The target was a peptidase A2 domain-containing protein from unclassified Candidatus Bathyarchaeota, possibly just one domain of it.

Target sequence: MIVKAEVTLKGLRGSEKCRALVDTGAIMTVVDRSLAEAIGVTYTSRKRSLTSATGHKLVGEIAIVRELTVEDEVLDYEKVLVVEFDGEVKKALRKLDVNDSIILGVTSVELASFLPDTTTGKLRKIEAFLF

Starting nanobody, numbered sequentially along the chain: EVQLVESGGGLVQAGGSLRLFCAASGFTSSDYVTAWLRQAPGKRREWVALITPLGITKYADSVKDRFTISRDNAKNTVSLQMNSLKPEDTAIYFCARVLGSGDVLWGQGTQVTVSS

Here is the predicted structure of the unmutated complex.
């Protein structure tokens, strides 16, 4: 099953609470530039490319989100890649019934102590697998 | 068949150190979460430390700053360095691995005994 998670991004100017696609092929969380500007992120002037689970290269700027909440776990000063999502990417995300402006990456998931559970389509705490 | 084998347990005096090893066959240790858990006599099994595929480490509060989990990719092992051991650390220590399916592999356990 496709894995989705509830996230909240808080920046310098605002916040966005939404359901995000979890992409285990993306090492960093990726945020659309319009959303990044709306919440207010701190850019680092560093560029990076990532390869998505579908094999597409994403090139963007590394930025800091003041607070990224993954389900019930808060991450302070989380690094994200800010990318211009094109219309086809946004359309594909909407068809999956997730926010069209964010893809939750594996670093954020692991830092928040979750693993994707493909049998339920949700994140589960790592400790929950052990009991 | 995939197996996890713990080693390095034994008897040690309080304040001493011990290093546990978890060796895996059939899997690359860096592909999965590896955790250490322990069970003391008469107590429930408790989580101790874990390391993620990205190398992120997490610790239970009771062992933080005394225990260090690490991974040696060349030897395909995960280890637990236990320093400043206390009698309360006496337990059977288990290595566990969370698979991509969500299933968990367990080792047989290794006894750690800390004498006063």

All structures and binding effects described here were predicted, and none was measured.

The first round made two replacements in the binder's CDR2, P to L at position 53 and I to V at position 56. The binder bearing both was predicted to stick to the target less well than the starting design. P53 had only grazed target E110, while I56 had packed against target E110 and L111. The variant could not be placed reliably on the target, and the effects of the two replacements could not be separated. Neither was kept.

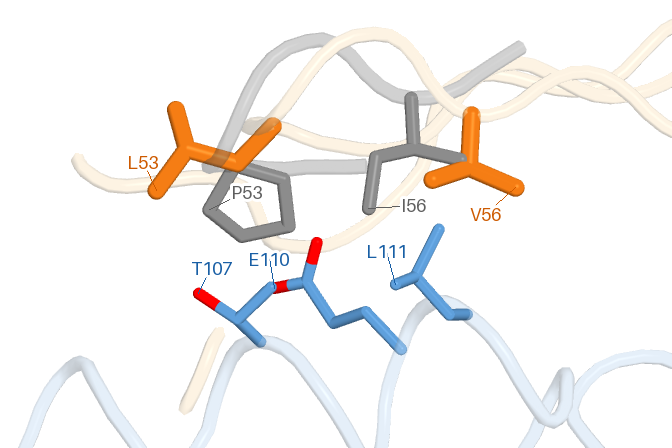
P to L at position 53 and I to V at position 56 near target T107, E110 and L111, with old side chains gray, new ones orange and target residues blue. Throughout, dashed lines are the polar contacts of just the one model drawn; the description keeps to bonds found in a majority of the models.

With L to M at position 50 in CDR2 and V to M at position 98 in CDR3, predicted affinity rose. M50 lay against target I126, as the leucine had. M98 kept target F129 but exchanged L115 for F131. Elsewhere, binder A35 and L37 lost touch with target L130, while the backbone of binder G100 and S101 gained hydrogen bonds to target R124. Flexible methionines may have let CDR3 settle against this hydrophobic surface, though neither could be credited alone. The pair entered the working design.

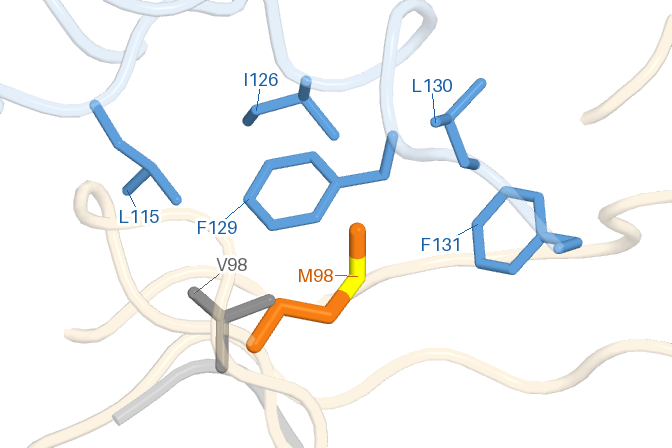
V to M at position 98 with target L115, I126, F129, L130 and F131.

Relative to the working design, I to L at position 56 made the modelled interaction weaker. The isoleucine's packing against target E110 and L111 gave way to a complex with no dependable geometry. Leucine is equally large and hydrophobic but branches farther from the backbone, so shape probably mattered here. I56 stayed.

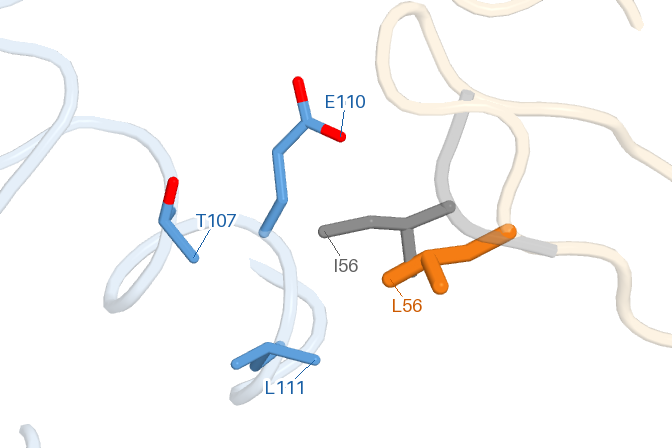
I to L at position 56 beside target T107, E110 and L111.

The next variant, L to H at position 54 in CDR2, was computed to bind better. The leucine had packed against target I27, V106, T107 and E110, with a backbone hydrogen bond to E110. Histidine kept all of this except T107 and added another hydrogen bond to E110, while binder P53 came to rest on target L115. A ring able both to pack and to donate a hydrogen bond plausibly suited this meeting of hydrophobic and acidic groups. H54 was carried forward.

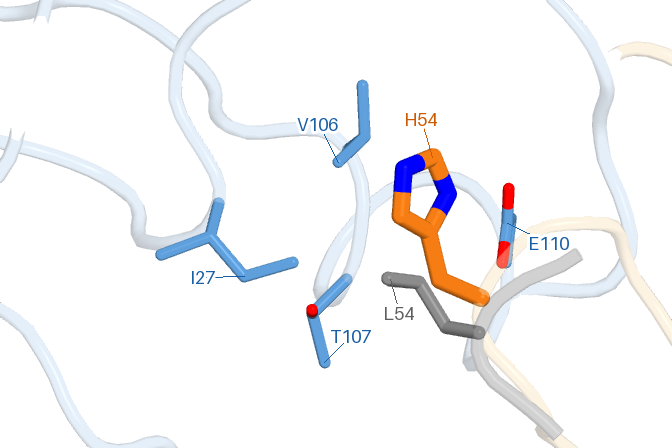
L to H at position 54 with target I27, V106, T107 and E110.

Replacement of S to Y at position 101 in CDR3 left the predicted hold much looser. The serine's backbone had bonded to target R124, whereas the tyrosine merely brushed target D117, T119 and F129. Binder G100 also lost its bond to R124, and binder V33 and P53 lost packing, although M98 gained target L130. The bulky ring seemed to displace the loop, and it was dropped.

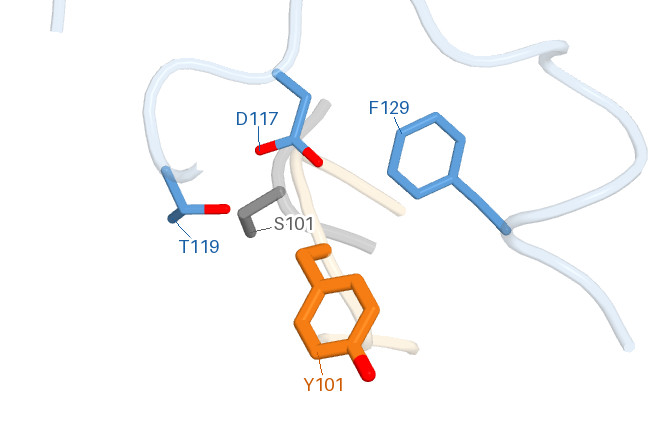
S to Y at position 101 near target D117, T119 and F129.

The binder bearing S to V at position 101 was expected to stick far less well than the working design. Valine packed against target R124 and F129, and binder M98 and V104 gained target L130. However, the backbone hydrogen bonds from position 101 to target R124 and from binder H54 to target E110 disappeared, along with some packing by binder V33 and P53. Extra hydrophobic contact apparently could not compensate, and S101 remained.

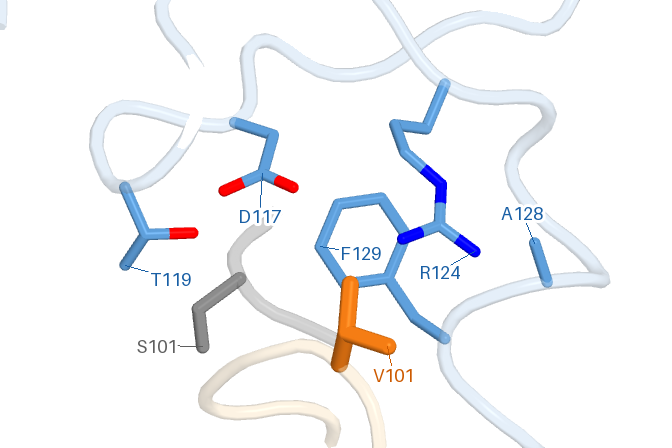
S to V at position 101 among target D117, T119, R124, A128 and F129.

When G to E at position 100 was put into CDR3, computed affinity fell sharply. The glycine's backbone bond to target R124 was replaced by glancing contacts with target P116, D117, T118 and F129, and binder S101 lost its own bond to R124. Glutamate formed no salt bridge with that arginine. Its charge near D117, or the loss of glycine's backbone freedom, may have upset the loop. G100 was retained.

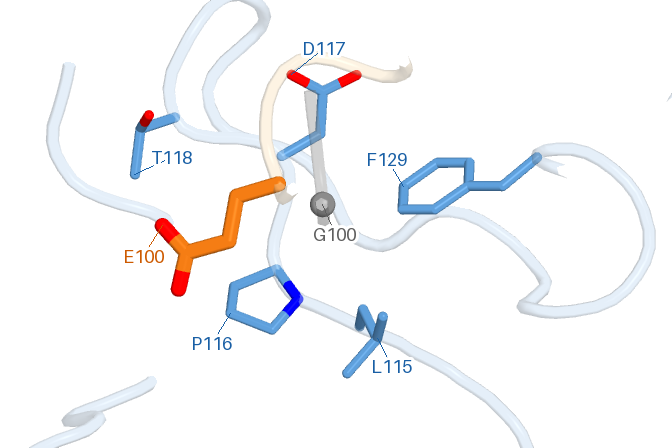
G to E at position 100 near target L115, P116, D117, T118 and F129.

Against the working design, T to Y at position 52 in CDR2 made the predicted interaction stronger. Threonine had packed on target E110 and formed a hydrogen bond with it. Tyrosine gave up the bond but spread across target E110, S113 and I126, and binder K58 gained a hydrogen bond to the backbone of E110. The broad ring probably filled space that threonine could not reach. Y52 joined the working design.

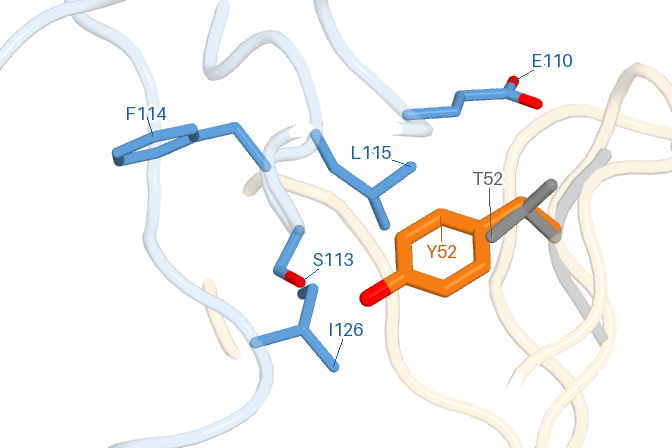
T to Y at position 52 with target E110, S113, F114, L115 and I126.

The following round returned to S to Y at position 101, now alongside Y52, and the variant was modelled as binding far worse. Where serine had supplied a backbone bond to target R124, tyrosine yielded no trustworthy bound arrangement. Together with the earlier results, this suggested that the loop needed a small residue here. Serine stayed.

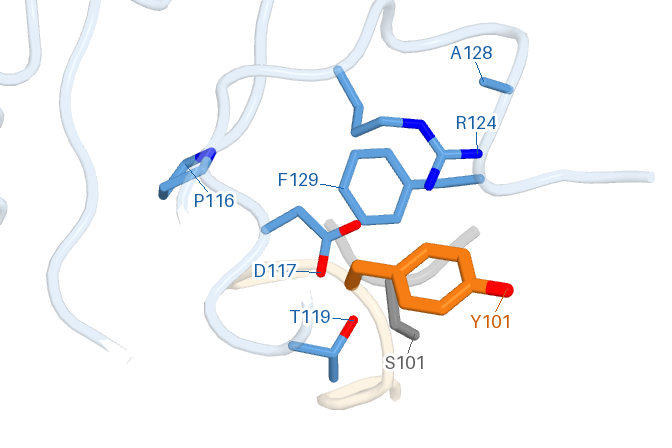
S to Y at position 101 with target P116, D117, T119, R124, A128 and F129.

In CDR1, D to Y at position 31 left the computed grip looser. Aspartate had scarcely reached target L115, while tyrosine packed on target V106, L115 and P116 and formed a hydrogen bond to E110. Meanwhile binder Y52 lost target S113 and binder P53 lost L115. The new ring may have won its contacts at the expense of CDR2, and it was not kept.

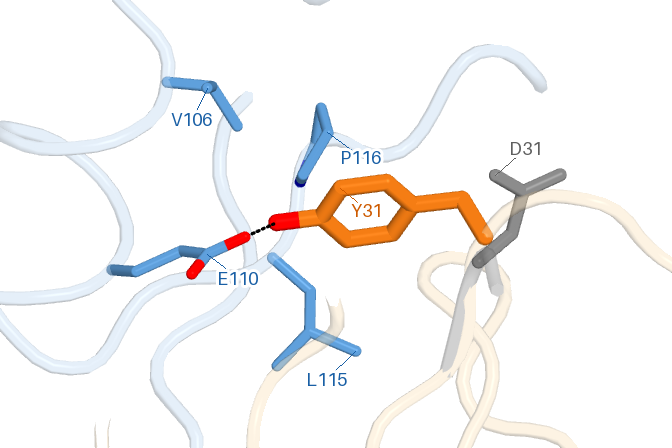
D to Y at position 31 beside target V106, E110, L115 and P116.

The binder bearing V to L at position 104 in CDR3 was predicted to adhere much more weakly. Leucine preserved the valine's packing on target F129 and added F131, but binder V33, Y52 and P53 lost contact with target I126, S113 and L115, respectively. The longer side chain may have shifted the whole binder, although the contacts hardly explained so large a decline. V104 remained.

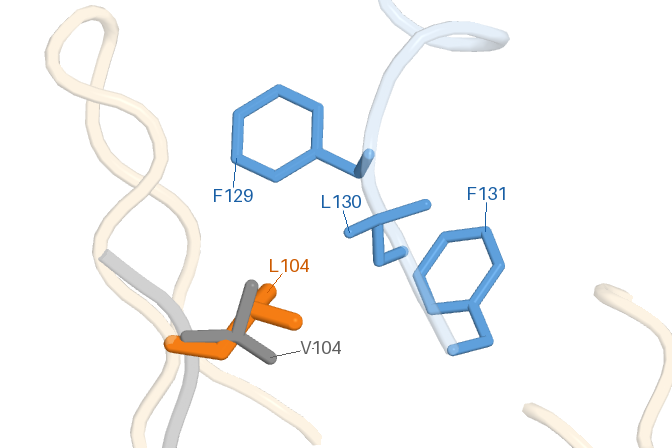
V to L at position 104 with target F129, L130 and F131.

With A to I at position 35 in CDR1 and Y to G at position 52, expected affinity dropped steeply. The alanine had no stable contact by this stage, and isoleucine only skimmed target I126. Glycine reduced the tyrosine's broad footprint to a faint touch on target E110, and binder K58 lost its bond to that residue's backbone. Removal of the ring was a likely cause, though it was not tested alone. Both replacements were discarded.

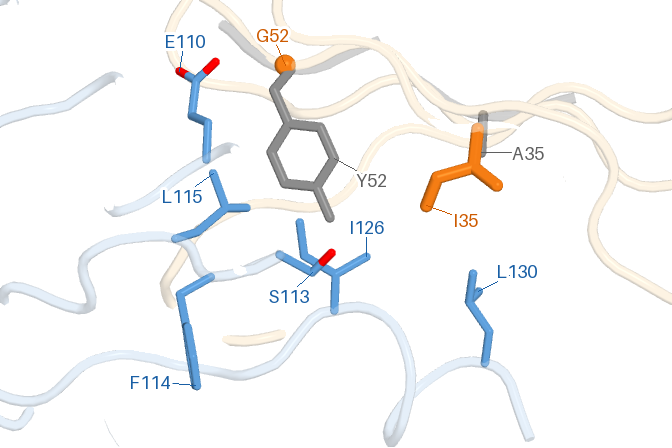
Y to G at position 52 and A to I at position 35 with target E110, S113, F114, L115, I126 and L130.

Compared with the working design, K to Y at position 58 in CDR2 made the modelled interaction far weaker. Lysine had formed hydrogen bonds to target S113 and the backbone of E110 and L111, while packing against L111 and S113. The tyrosine variant had no reliable placement. Backbone carbonyls at the end of a helix suit a positively charged donor, which tyrosine presumably could not imitate. K58 stayed.

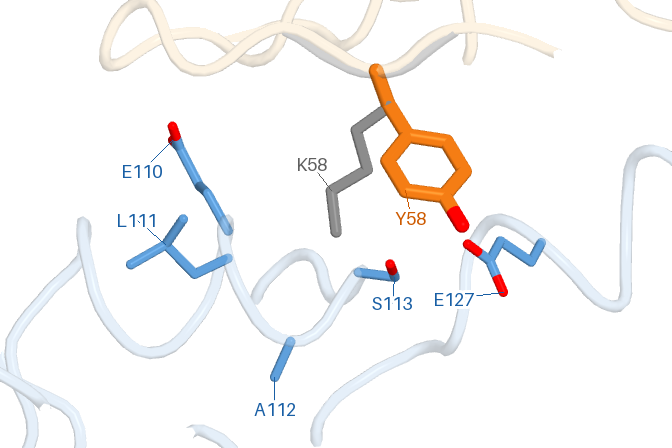
K to Y at position 58, overlaid on the earlier design's pose, with target E110, L111, A112, S113 and E127.

A variant combining Y to H at position 52 with L to V at position 99 in CDR3 was computed to bind worse. Histidine still packed on target E110 and S113 but no longer on I126, and binder K58 lost its bond to the E110 backbone. Position 99 remained peripheral, grazing target L115 and F129 instead of L115 and R124. The smaller ring may have fallen short, but the pairing left this uncertain. Neither was adopted.

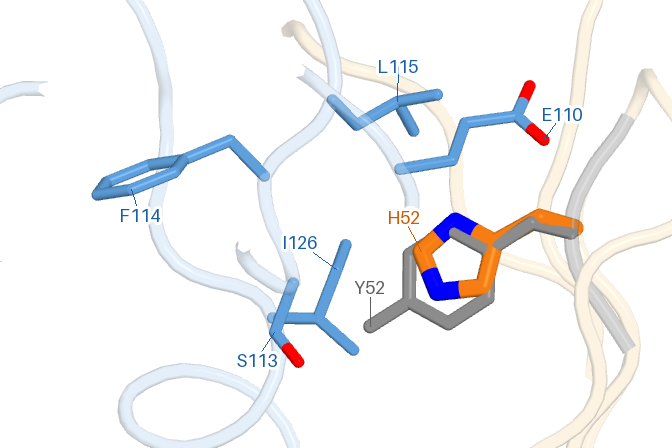
Y to H at position 52 beside target E110, S113, F114, L115 and I126.

Replacement of M to P at position 50 left the predicted hold about as it was. Methionine by now rested on target L130, whereas proline only brushed target I126. Binder V33 and Y52 also lost I126, and binder P53 lost target L115. The contacts did not explain this tolerance, a reminder that lost packing need not signal a weaker prediction. The working design kept M50.

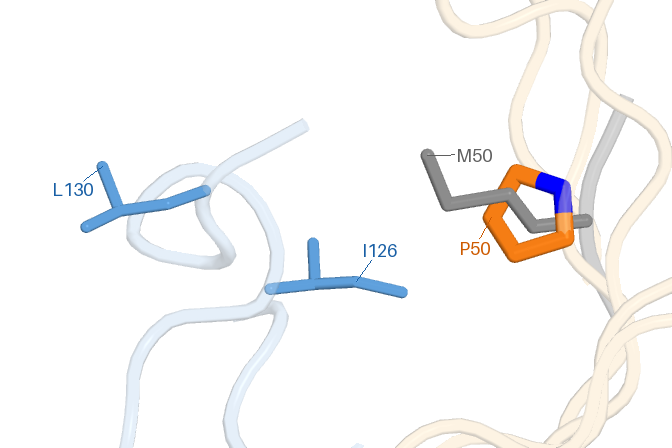
M to P at position 50 near target I126 and L130.

The binder bearing K to R at position 58 was expected to stick much less well. Arginine preserved the charge and the hydrogen bonds to target S113 and the backbone of E110 and L111, but lacked the lysine's packing on L111 and S113. With tyrosine also disfavored, the site appeared to select for lysine's slender shape as well as its bonding. K58 was retained.

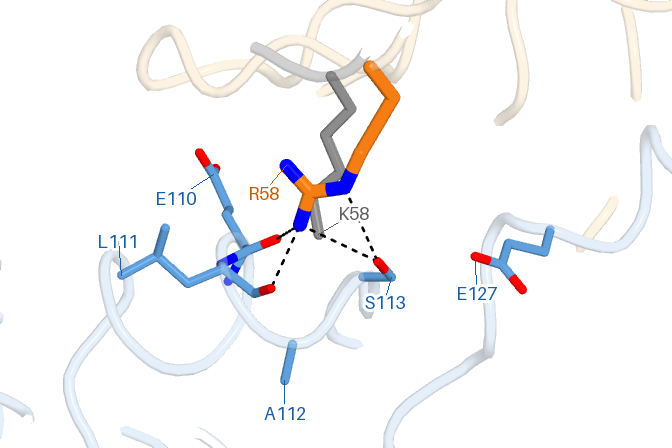
K to R at position 58 with target E110, L111, A112, S113 and E127.

When V to Y at position 33 was introduced into CDR1, predicted affinity fell a long way. Valine had nestled against target L115 and I126, and with tyrosine no convincing complex emerged. The ring was probably too large for this hydrophobic spot, so V33 stayed.

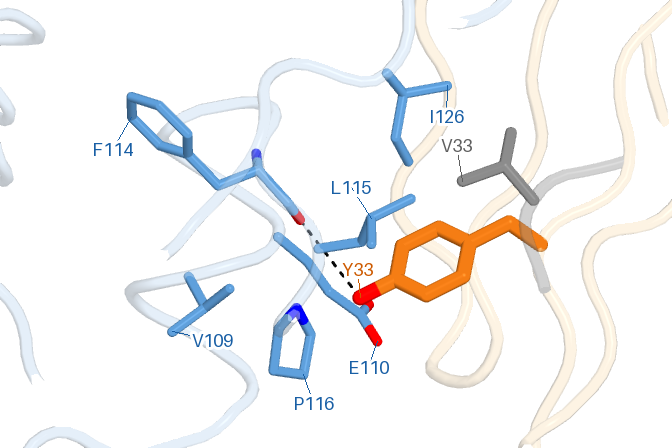
V to Y at position 33 among target V109, E110, F114, L115, P116 and I126.

Relative to the working design, P to V at position 53 made the computed interaction far weaker. Proline had packed on target L115, whereas valine made only marginal contact with target E110. Binder A35 and A96 gained target F129, hinting at a shifted fit. Proline's rigidity may have held the neighboring Y52 and H54 in place, and it was kept.

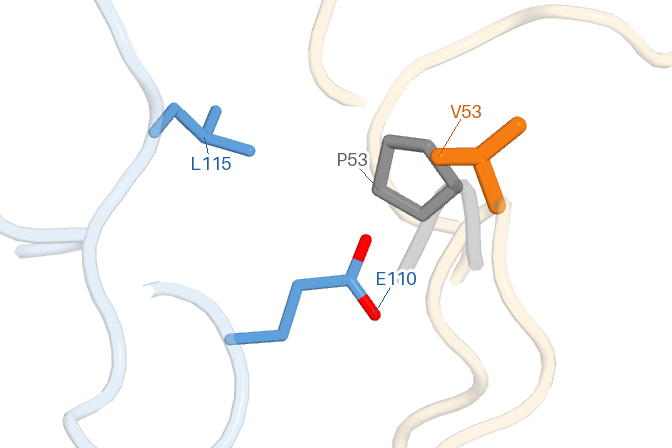
P to V at position 53 near target E110 and L115.

The best design overall carried L to M at position 50, T to Y at position 52, L to H at position 54 and V to M at position 98. It was predicted to bind far better than the starting nanobody, with a confidently modelled interface.

Final sequence: EVQLVESGGGLVQAGGSLRLFCAASGFTSSDYVTAWLRQAPGKRREWVAMIYPHGITKYADSVKDRFTISRDNAKNTVSLQMNSLKPEDTAIYFCARMLGSGDVLWGQGTQVTVSS

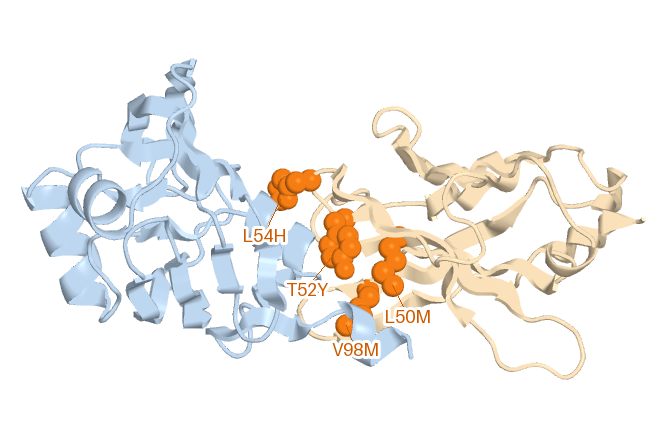
The whole final complex, with the target pale blue, the binder pale orange and the side chains that differ from the start as orange spheres.

Around target E110, L111 and S113, the predictions favored a closely fitted CDR2: a broad aromatic Y52 reaching target I126, a rigid P53, an H54 that both packed and formed hydrogen bonds, a beta-branched I56, and K58 bonding to the target backbone. On the hydrophobic surface of target L115, I126, F129 and L130, they favored compact valines at binder positions 33 and 104. Methionines at 50 and 98 were favored as a pair, though position 50 also tolerated proline. At target R124, they favored the small binder residues G100 and S101, which bonded through their backbone.

The predictions disfavored added bulk at binder positions 31, 33, 100, 101 and 104, and even conservative replacements at 56 and 58. They preferred side chains that extended the interface while preserving its network of backbone hydrogen bonds.